# Tuning a minibinder against a Streptomyces CGNR zinc finger protein

The target was a zinc finger CGNR domain-containing protein from Streptomyces, possibly just one domain of it.

Target sequence: MKQNDYGRLGAVLSADLINLPEMSAASVQSLLEAHQIRRPAVVDADVDGFRGWRDQLARVFGSTDADEQCSAVNALLVAATLRPWVTTHDGLQPHLHFVPDSADVLSRVKAVTAGGLAFVLCWEGGARLGRCLRAECARAYVDTSRNGRRRYCTARCGNTEAVMRHRSRQPGGRR

Starting binder sequence: MLKVRPRKERARNEEGEPVTIATLEIEHEDRITYLIFVLDDDGFLVAQFLQREGEPPILLAEF

Here is the predicted structure of the unmutated complex.
């Protein structure tokens, strides 16, 4: 319970989705469980939808420009709350509301993640949404620190960058 | 056009305890959807809802 980052829970989940090394039903479900998402069951058929959503989430973390962040979050909010403007090919559902969230884990995750990112932009500041400065990593992260000055996704990444720089200064291999 | 109106209000939960309700009012194509965050007295997220105008709220997350 105390691990929830206040209203930024959905922003942290967004970063974690972007950072999953391989998306499977199991890995997504485990992540949703860790974030205490209700009815977090994910089946194989859901996985492509989560991959598409991850790619949209990643756009928010792709820039430090406030206007670009707002534009990306606004697109997420439209997607998370919009009734489909394109009906099924049969056209029988132009009047349908957003799919009932109790039956669709992806729809609930879209609302939670878009909402969390919007919460950060509205009340905390978009500077807290970032990419790790280690070029080989570039993991998305949410700065939950008091001063908002994180440059790496974890201390591990900062330490790894220091080790790699140290190694690049070593002379060629010795026998 | 998308319009987002954030607001925060003090309220009481069903047990009379103070909570903060943070709401994102999202207006798009003449429809309004609310993303609602319920924060306890310490500022921790207790629940999150989505509510379309004129419909009951849908629970997204509860802690």

Every structure and outcome described here was computed by a prediction model, and nothing was measured in a laboratory.

## Near the target's N-terminus and along the binder's last strand

The first step changed binder Leu39 to Ile. According to the prediction, the variant bound about as well as the starting design, which remained the incumbent. On the third strand, leucine had only grazed target Tyr6, Gly7 and Phe119. Isoleucine sat more closely against both aromatic rings, and binder Gly43 gained a backbone hydrogen bond to target Tyr6, yet the added contact brought no clear benefit.

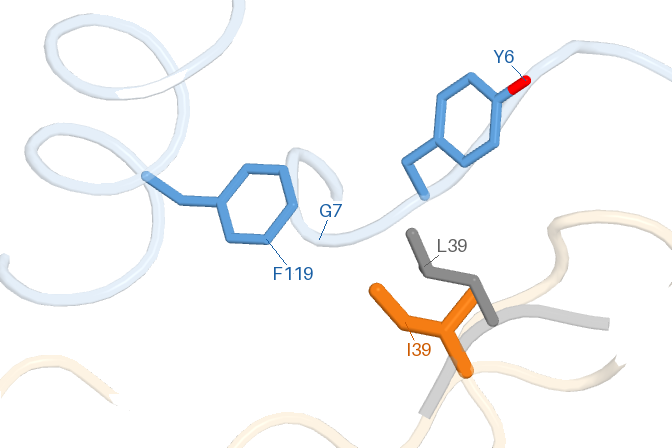
Leu39 to Ile near target Tyr6, Gly7 and Phe119, with the old side chain gray, the new one orange and target residues blue. In every panel, a dashed line is a polar contact in that particular model; the text counts only contacts that most of the models share.

With Phe44 changed to Arg, the modelled grip neither tightened nor loosened appreciably, and the incumbent stayed. The loop phenylalanine had rested against target Lys2 and Tyr6, whereas arginine kept only Tyr6. An aromatic ring seemed dispensable here, perhaps because arginine's long side chain can also lie along a tyrosine.

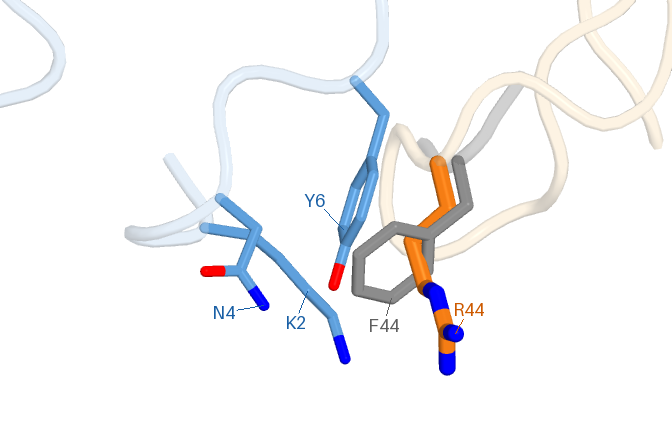
Phe44 to Arg beside target Lys2, Asn4 and Tyr6.

When the binder underwent Leu60 to Glu and Ala61 to Ile, the complex was predicted to form far less readily. On the fifth strand, Leu60 had nestled against target Arg108, Ala111 and Val112, but glutamate retained only Ala111. Ile61 reached target Val112, where alanine had merely brushed Arg38. Placing a charge on a largely nonpolar patch was the likelier cost, though the substitutions were not separated.

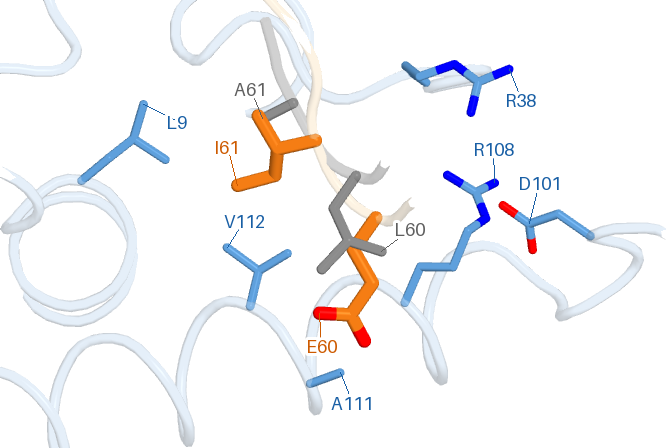
Leu60 to Glu and Ala61 to Ile, with target Leu9, Arg38, Asp101, Arg108, Ala111 and Val112.

Introducing Gly43 to Ile weakened predicted binding greatly. The loop glycine had made only slight contact with target Tyr6, and the variant could not be placed reliably on the target. Glycine allows backbone angles that beta-branched residues resist, so the loop may have needed that freedom.

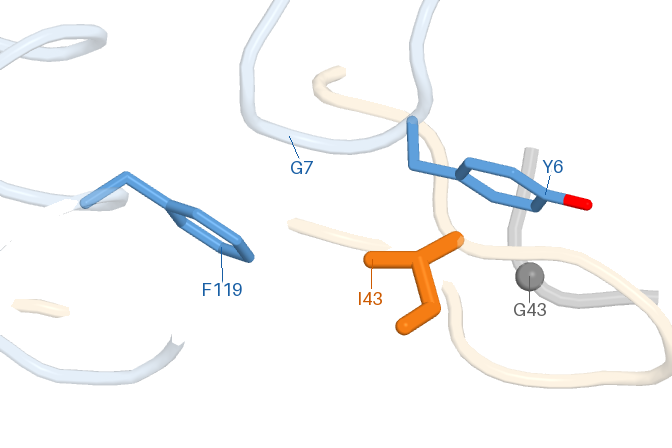
Gly43 to Ile, laid onto the earlier design's pose near target Tyr6, Gly7 and Phe119.

## The binder's sheet and its flanking loops

The next variant, with Leu24 to Ala and Ile58 to Asn, was expected to bind far less avidly than the incumbent. Leu24, on the second strand, had lain against target Ala118 and Trp123, while Ile58 had no lasting target contact. No dependable binding arrangement emerged. Shortening Leu24 plausibly left a hydrophobic gap, although Asn58 might also have unsettled the binder's sheet.

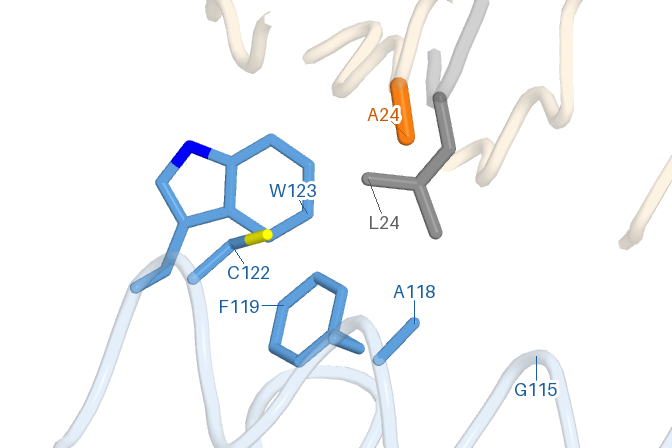
Leu24 to Ala facing target Gly115, Ala118, Phe119, Cys122 and Trp123.

The following step combined His28 to Arg, Glu55 to Leu and Glu62 to Arg, and according to the prediction it bound worse than the incumbent. Arg28 preserved histidine's contact with target Val78, and neither residue at position 55 engaged the target steadily. Glu62, however, had formed a salt bridge with target Arg38, whereas Arg62 only skimmed Gln36. Reversing that charge offered the simplest explanation.

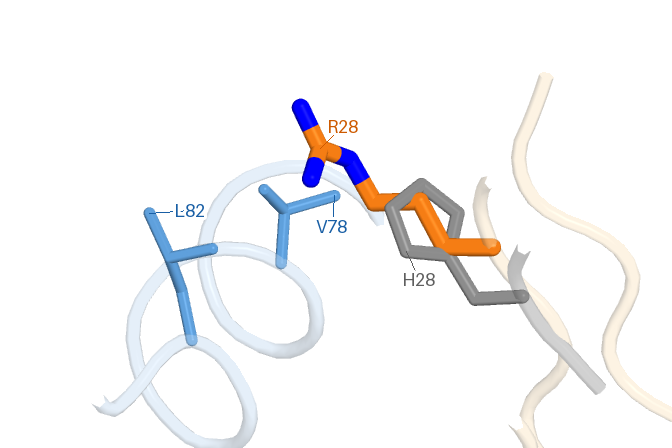
His28 to Arg beside target Val78 and Leu82.

With Pro6 to Trp, Phe44 to Ile and Glu55 to Asn, the computed grip loosened sharply. On the first strand, tryptophan kept proline's contacts with target Cys122 and Trp123 and added Ala118 and Phe119. Ile44 moved to target Asp5 and Arg8, and Asn55 made no steady contact.

The whole binder shifted, gaining some contacts elsewhere, but its Ala22 and Leu24 both lost target Trp123, and Leu24 also left Ala118. The bulky tryptophan may have displaced its neighbours from the surface they had covered.

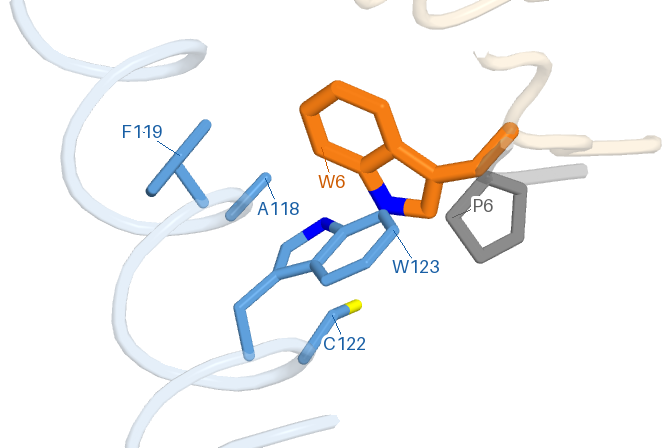
Pro6 to Trp against target Ala118, Phe119, Cys122 and Trp123.

When the binder underwent Thr23 to Tyr, Gly43 to Leu and Leu50 to Ile, the modelled complex formed less readily. Position 23 still only grazed target Trp123, and Ile50 stayed lightly against Ala80 and Ala111 but lost Thr81. Leu43 leaned on target Tyr6, while binder Phe44 traded Lys2 for Asn4. Replacing the loop glycine was again a suspect, but these small changes did not settle the cause.

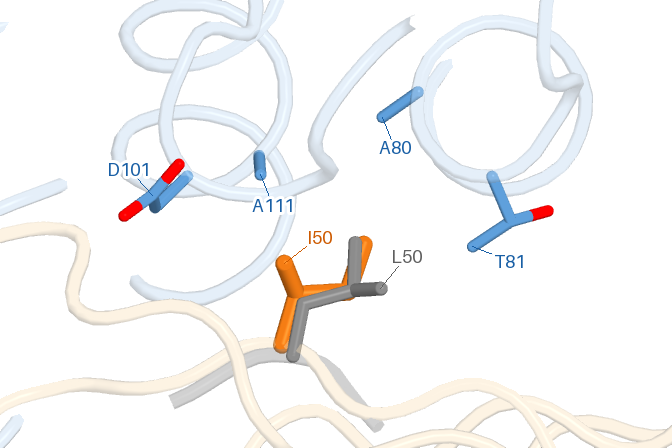
Leu50 to Ile near target Ala80, Thr81, Asp101 and Ala111.

## The binder's ends and hydrophobic face

Introducing Leu2 to Ile and Ala61 to Ile improved predicted binding, and this variant became the incumbent. Ile2, near the binder's N-terminus, touched target Asn74 and Val78 as leucine had. Ile61 reached the nonpolar side chains of target Ile37 and Val112, and binder Phe44 picked up Gln3.

The added hydrophobic contact at position 61 was a plausible source of the gain, though Ile2 could have contributed. The result also pointed to Glu60 as the trouble in the earlier variant containing Ile61.

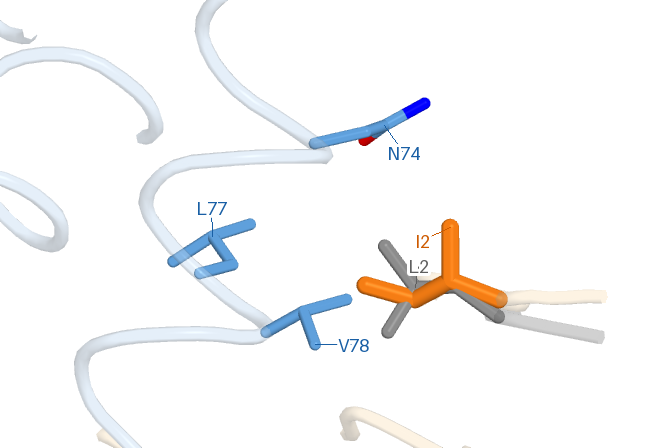
Leu2 to Ile beside target Asn74, Leu77 and Val78.

The variant with Ala22 to Met and Leu24 to Tyr was expected to bind far less avidly than the incumbent. Both original residues had touched target Trp123, with Leu24 also meeting Ala118 and Cys122. The model found no trustworthy placement afterwards, suggesting that this snug region lacked room for both larger side chains.

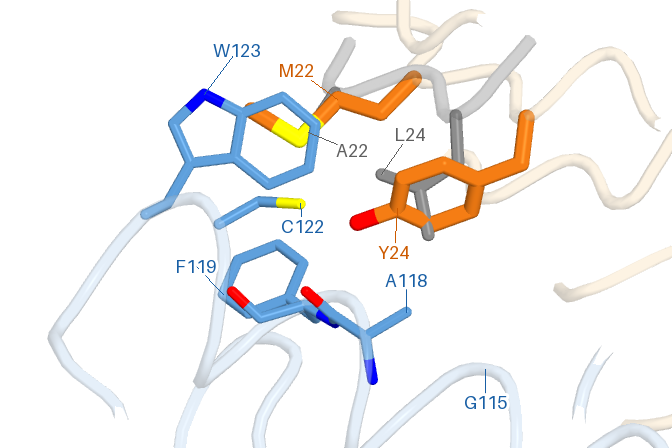
Leu24 to Tyr and Ala22 to Met facing target Gly115, Ala118, Phe119, Cys122 and Trp123.

Next came Leu59 to Tyr with Leu60 to Lys, which according to the prediction bound far worse than the incumbent. Leu59 had lain along target Arg38, and Leu60 against Arg108, Ala111 and Val112. The variant's position on the target was uncertain. Lysine, like glutamate before it, probably suited the nonpolar patch poorly, although Tyr59 could have shared the blame.

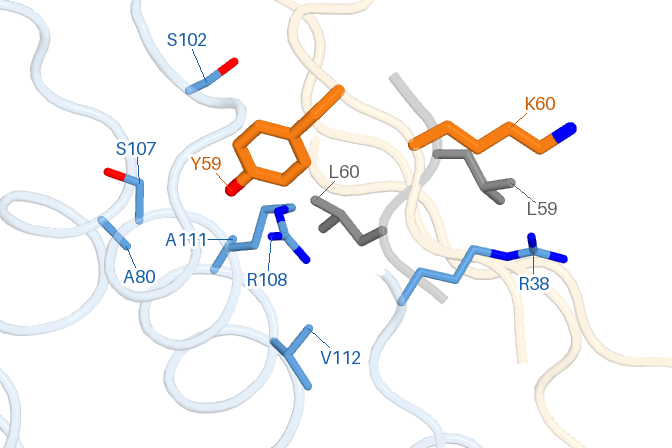
Leu60 to Lys and Leu59 to Tyr, with target Arg38, Ala80, Ser102, Ser107, Arg108, Ala111 and Val112.

With Ala22 to Leu, His28 to Asp and Gln48 to Val, the modelled grip loosened greatly. Ala22 had met target Trp123, His28 had met Val78, and Gln48 had lightly touched Ala111, Val112 and Gly115. Without a reliable complex to inspect, crowding at position 22 and a charge beside target Val78 both remained possible causes.

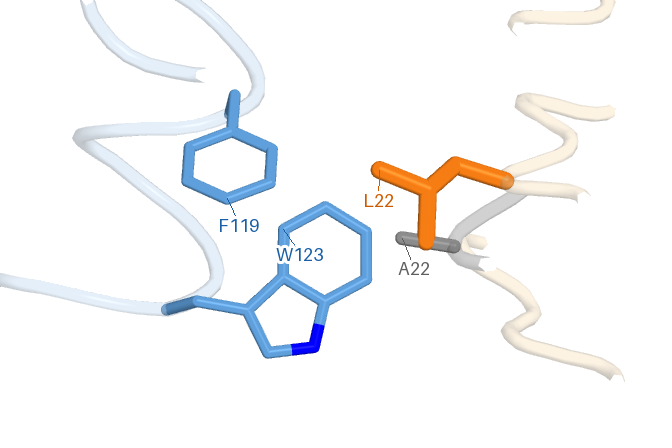
Ala22 to Leu near target Phe119 and Trp123.

When the binder underwent Leu24 to Lys, Ile26 to Asn and Phe44 to Ile, the complex was predicted to form far less readily, and no convincing arrangement was found. Leu24 had covered target Ala118, Cys122 and Trp123, Ile26 had covered Leu77, and Phe44 had touched Gln3 and Tyr6. Burying charged or polar groups strips away their water, which probably made Lys24 and Asn26 poor partners for this surface.

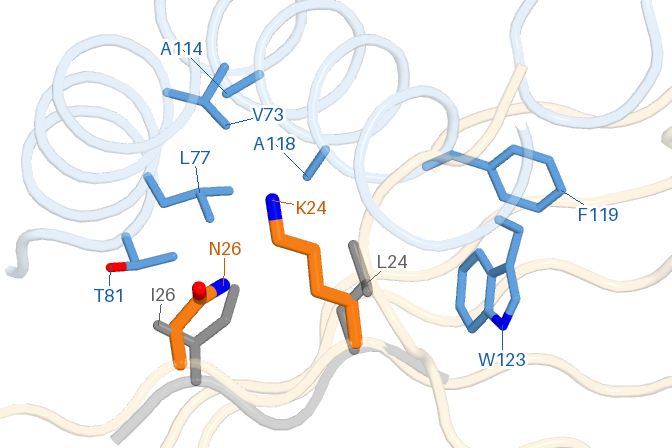
Leu24 to Lys and Ile26 to Asn, laid onto the earlier design's pose with target Val73, Leu77, Thr81, Ala114, Ala118, Phe119 and Trp123.

## Around target Thr81 and the binder's outer strands

Introducing Thr33 to Ala alone improved predicted binding, making this variant the incumbent. The third-strand alanine still touched target Thr81, and binder Leu35 and Leu50 now settled against it too. Binder Arg52 gained contact with target Arg83, while Phe44 lost Gln3. The smaller side chain apparently let the surrounding sheet approach more closely.

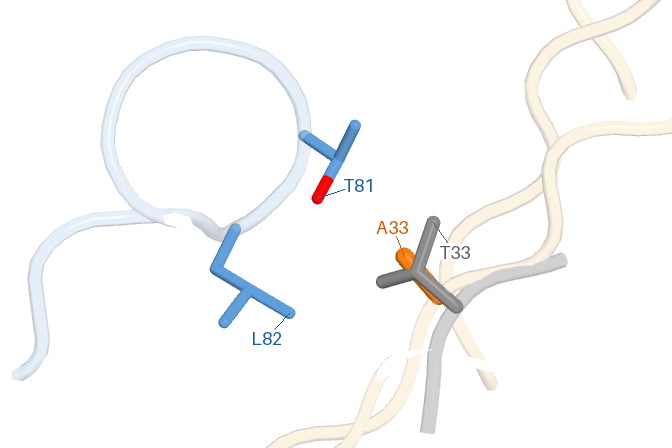
Thr33 to Ala beside target Thr81 and Leu82.

The Asn13 to Thr variant was expected to bind about as well as the incumbent and was not kept. Neither residue at this first-strand position had steady contact with the target. Elsewhere, binder Val4 gained target Leu77 and binder Leu59 lost a backbone hydrogen bond to Arg38, with no evident net effect.

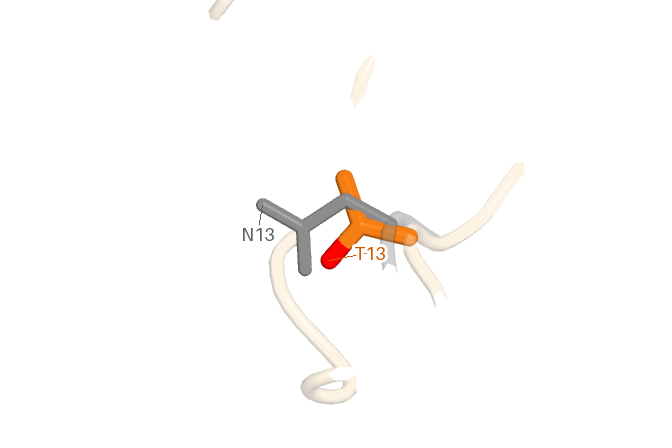
Asn13 to Thr, with no target residue close enough to be drawn.

Arg10 to Pro, Val46 to Leu and Phe63 to Gln came together, and according to the prediction the variant bound better, becoming the incumbent. Positions 10 and 46 had no lasting target contact before or after, and the terminal Gln63 only brushed target Leu9 and Gln36, where phenylalanine had rested firmly. Binder Val4 gained target Leu77, while binder Arg52 lost a salt bridge with Asp101. These contacts did not explain the gain, and no single substitution could be credited.

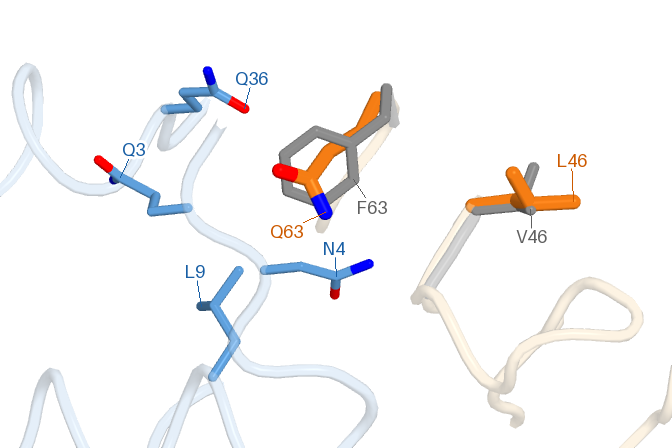
Phe63 to Gln and Val46 to Leu, with target Gln3, Asn4, Leu9 and Gln36.

With Glu55 to Phe and Leu60 to Ala, the computed grip loosened sharply. In the incumbent, the loop residue Glu55 had come to form a salt bridge with target Arg83, which phenylalanine could not replace. Ala60 lost target Ala111 and only grazed Arg108 and Val112. Binder Leu45 also left target Leu9, and new contacts from binder Phe44, Gln48 and Leu50 apparently did not compensate. Either substitution, or both, could have been responsible.

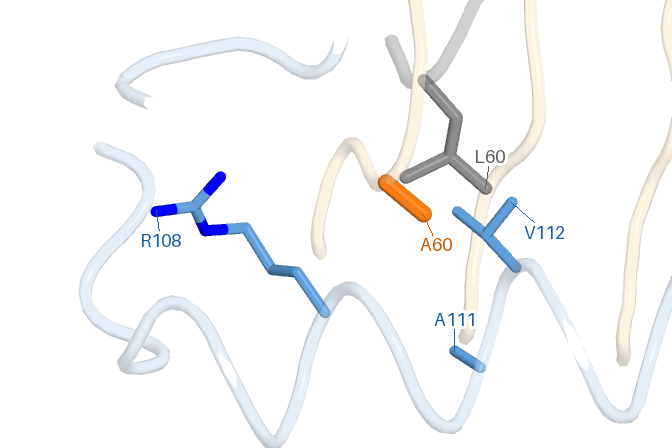
Leu60 to Ala facing target Arg108, Ala111 and Val112.

## What the target wants from a binder

The best design carried Leu2 to Ile, Arg10 to Pro, Thr33 to Ala, Val46 to Leu, Ala61 to Ile and Phe63 to Gln. It was predicted to bind far better than the starting design, with a confidently modelled interface.

Final binder sequence: MIKVRPRKEPARNEEGEPVTIATLEIEHEDRIAYLIFVLDDDGFLLAQFLQREGEPPILLIEQ

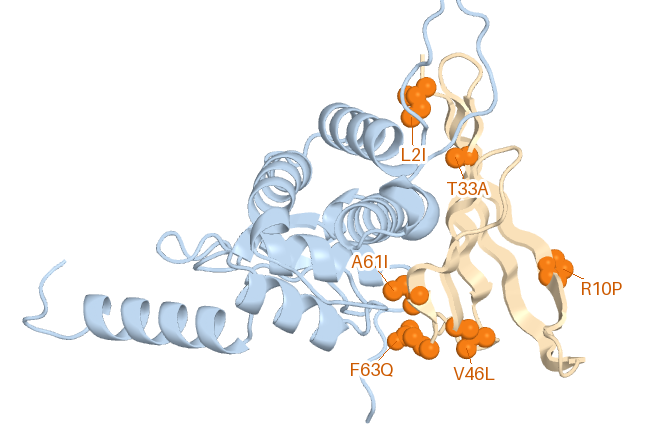
The whole final complex, with the target pale blue, the binder pale orange and side chains that differ from the start as orange spheres.

The predictions favored a closely fitted, largely nonpolar sheet against the target's helices. Binder Pro6, Ala22 and Leu24 gathered around target Trp123, Ile26 covered Leu77, and Phe37 lay over Gly115 and Phe119. Leu60 and Ile61 supplied aliphatic side chains at target Val112. A small alanine at binder position 33 was favored over threonine, with Leu35 and Leu50 joining it at target Thr81.

At the rim, the predictions favored keeping acidic residues near target arginines: binder Glu55 paired with Arg83 in the final design, and Glu62 had paired with Arg38 at the start. Positions 13, 39 and 44 each tolerated a lone substitution.

The changes to avoid were replacing binder Gly43 with a bulky residue, enlarging Pro6 or Ala22, and exchanging Leu24 or Leu60 for the smaller, charged or aromatic residues tried there. Apart from Gly43 to Ile, those warnings came from combined substitutions, so they reflected trends in the predictions rather than isolated effects.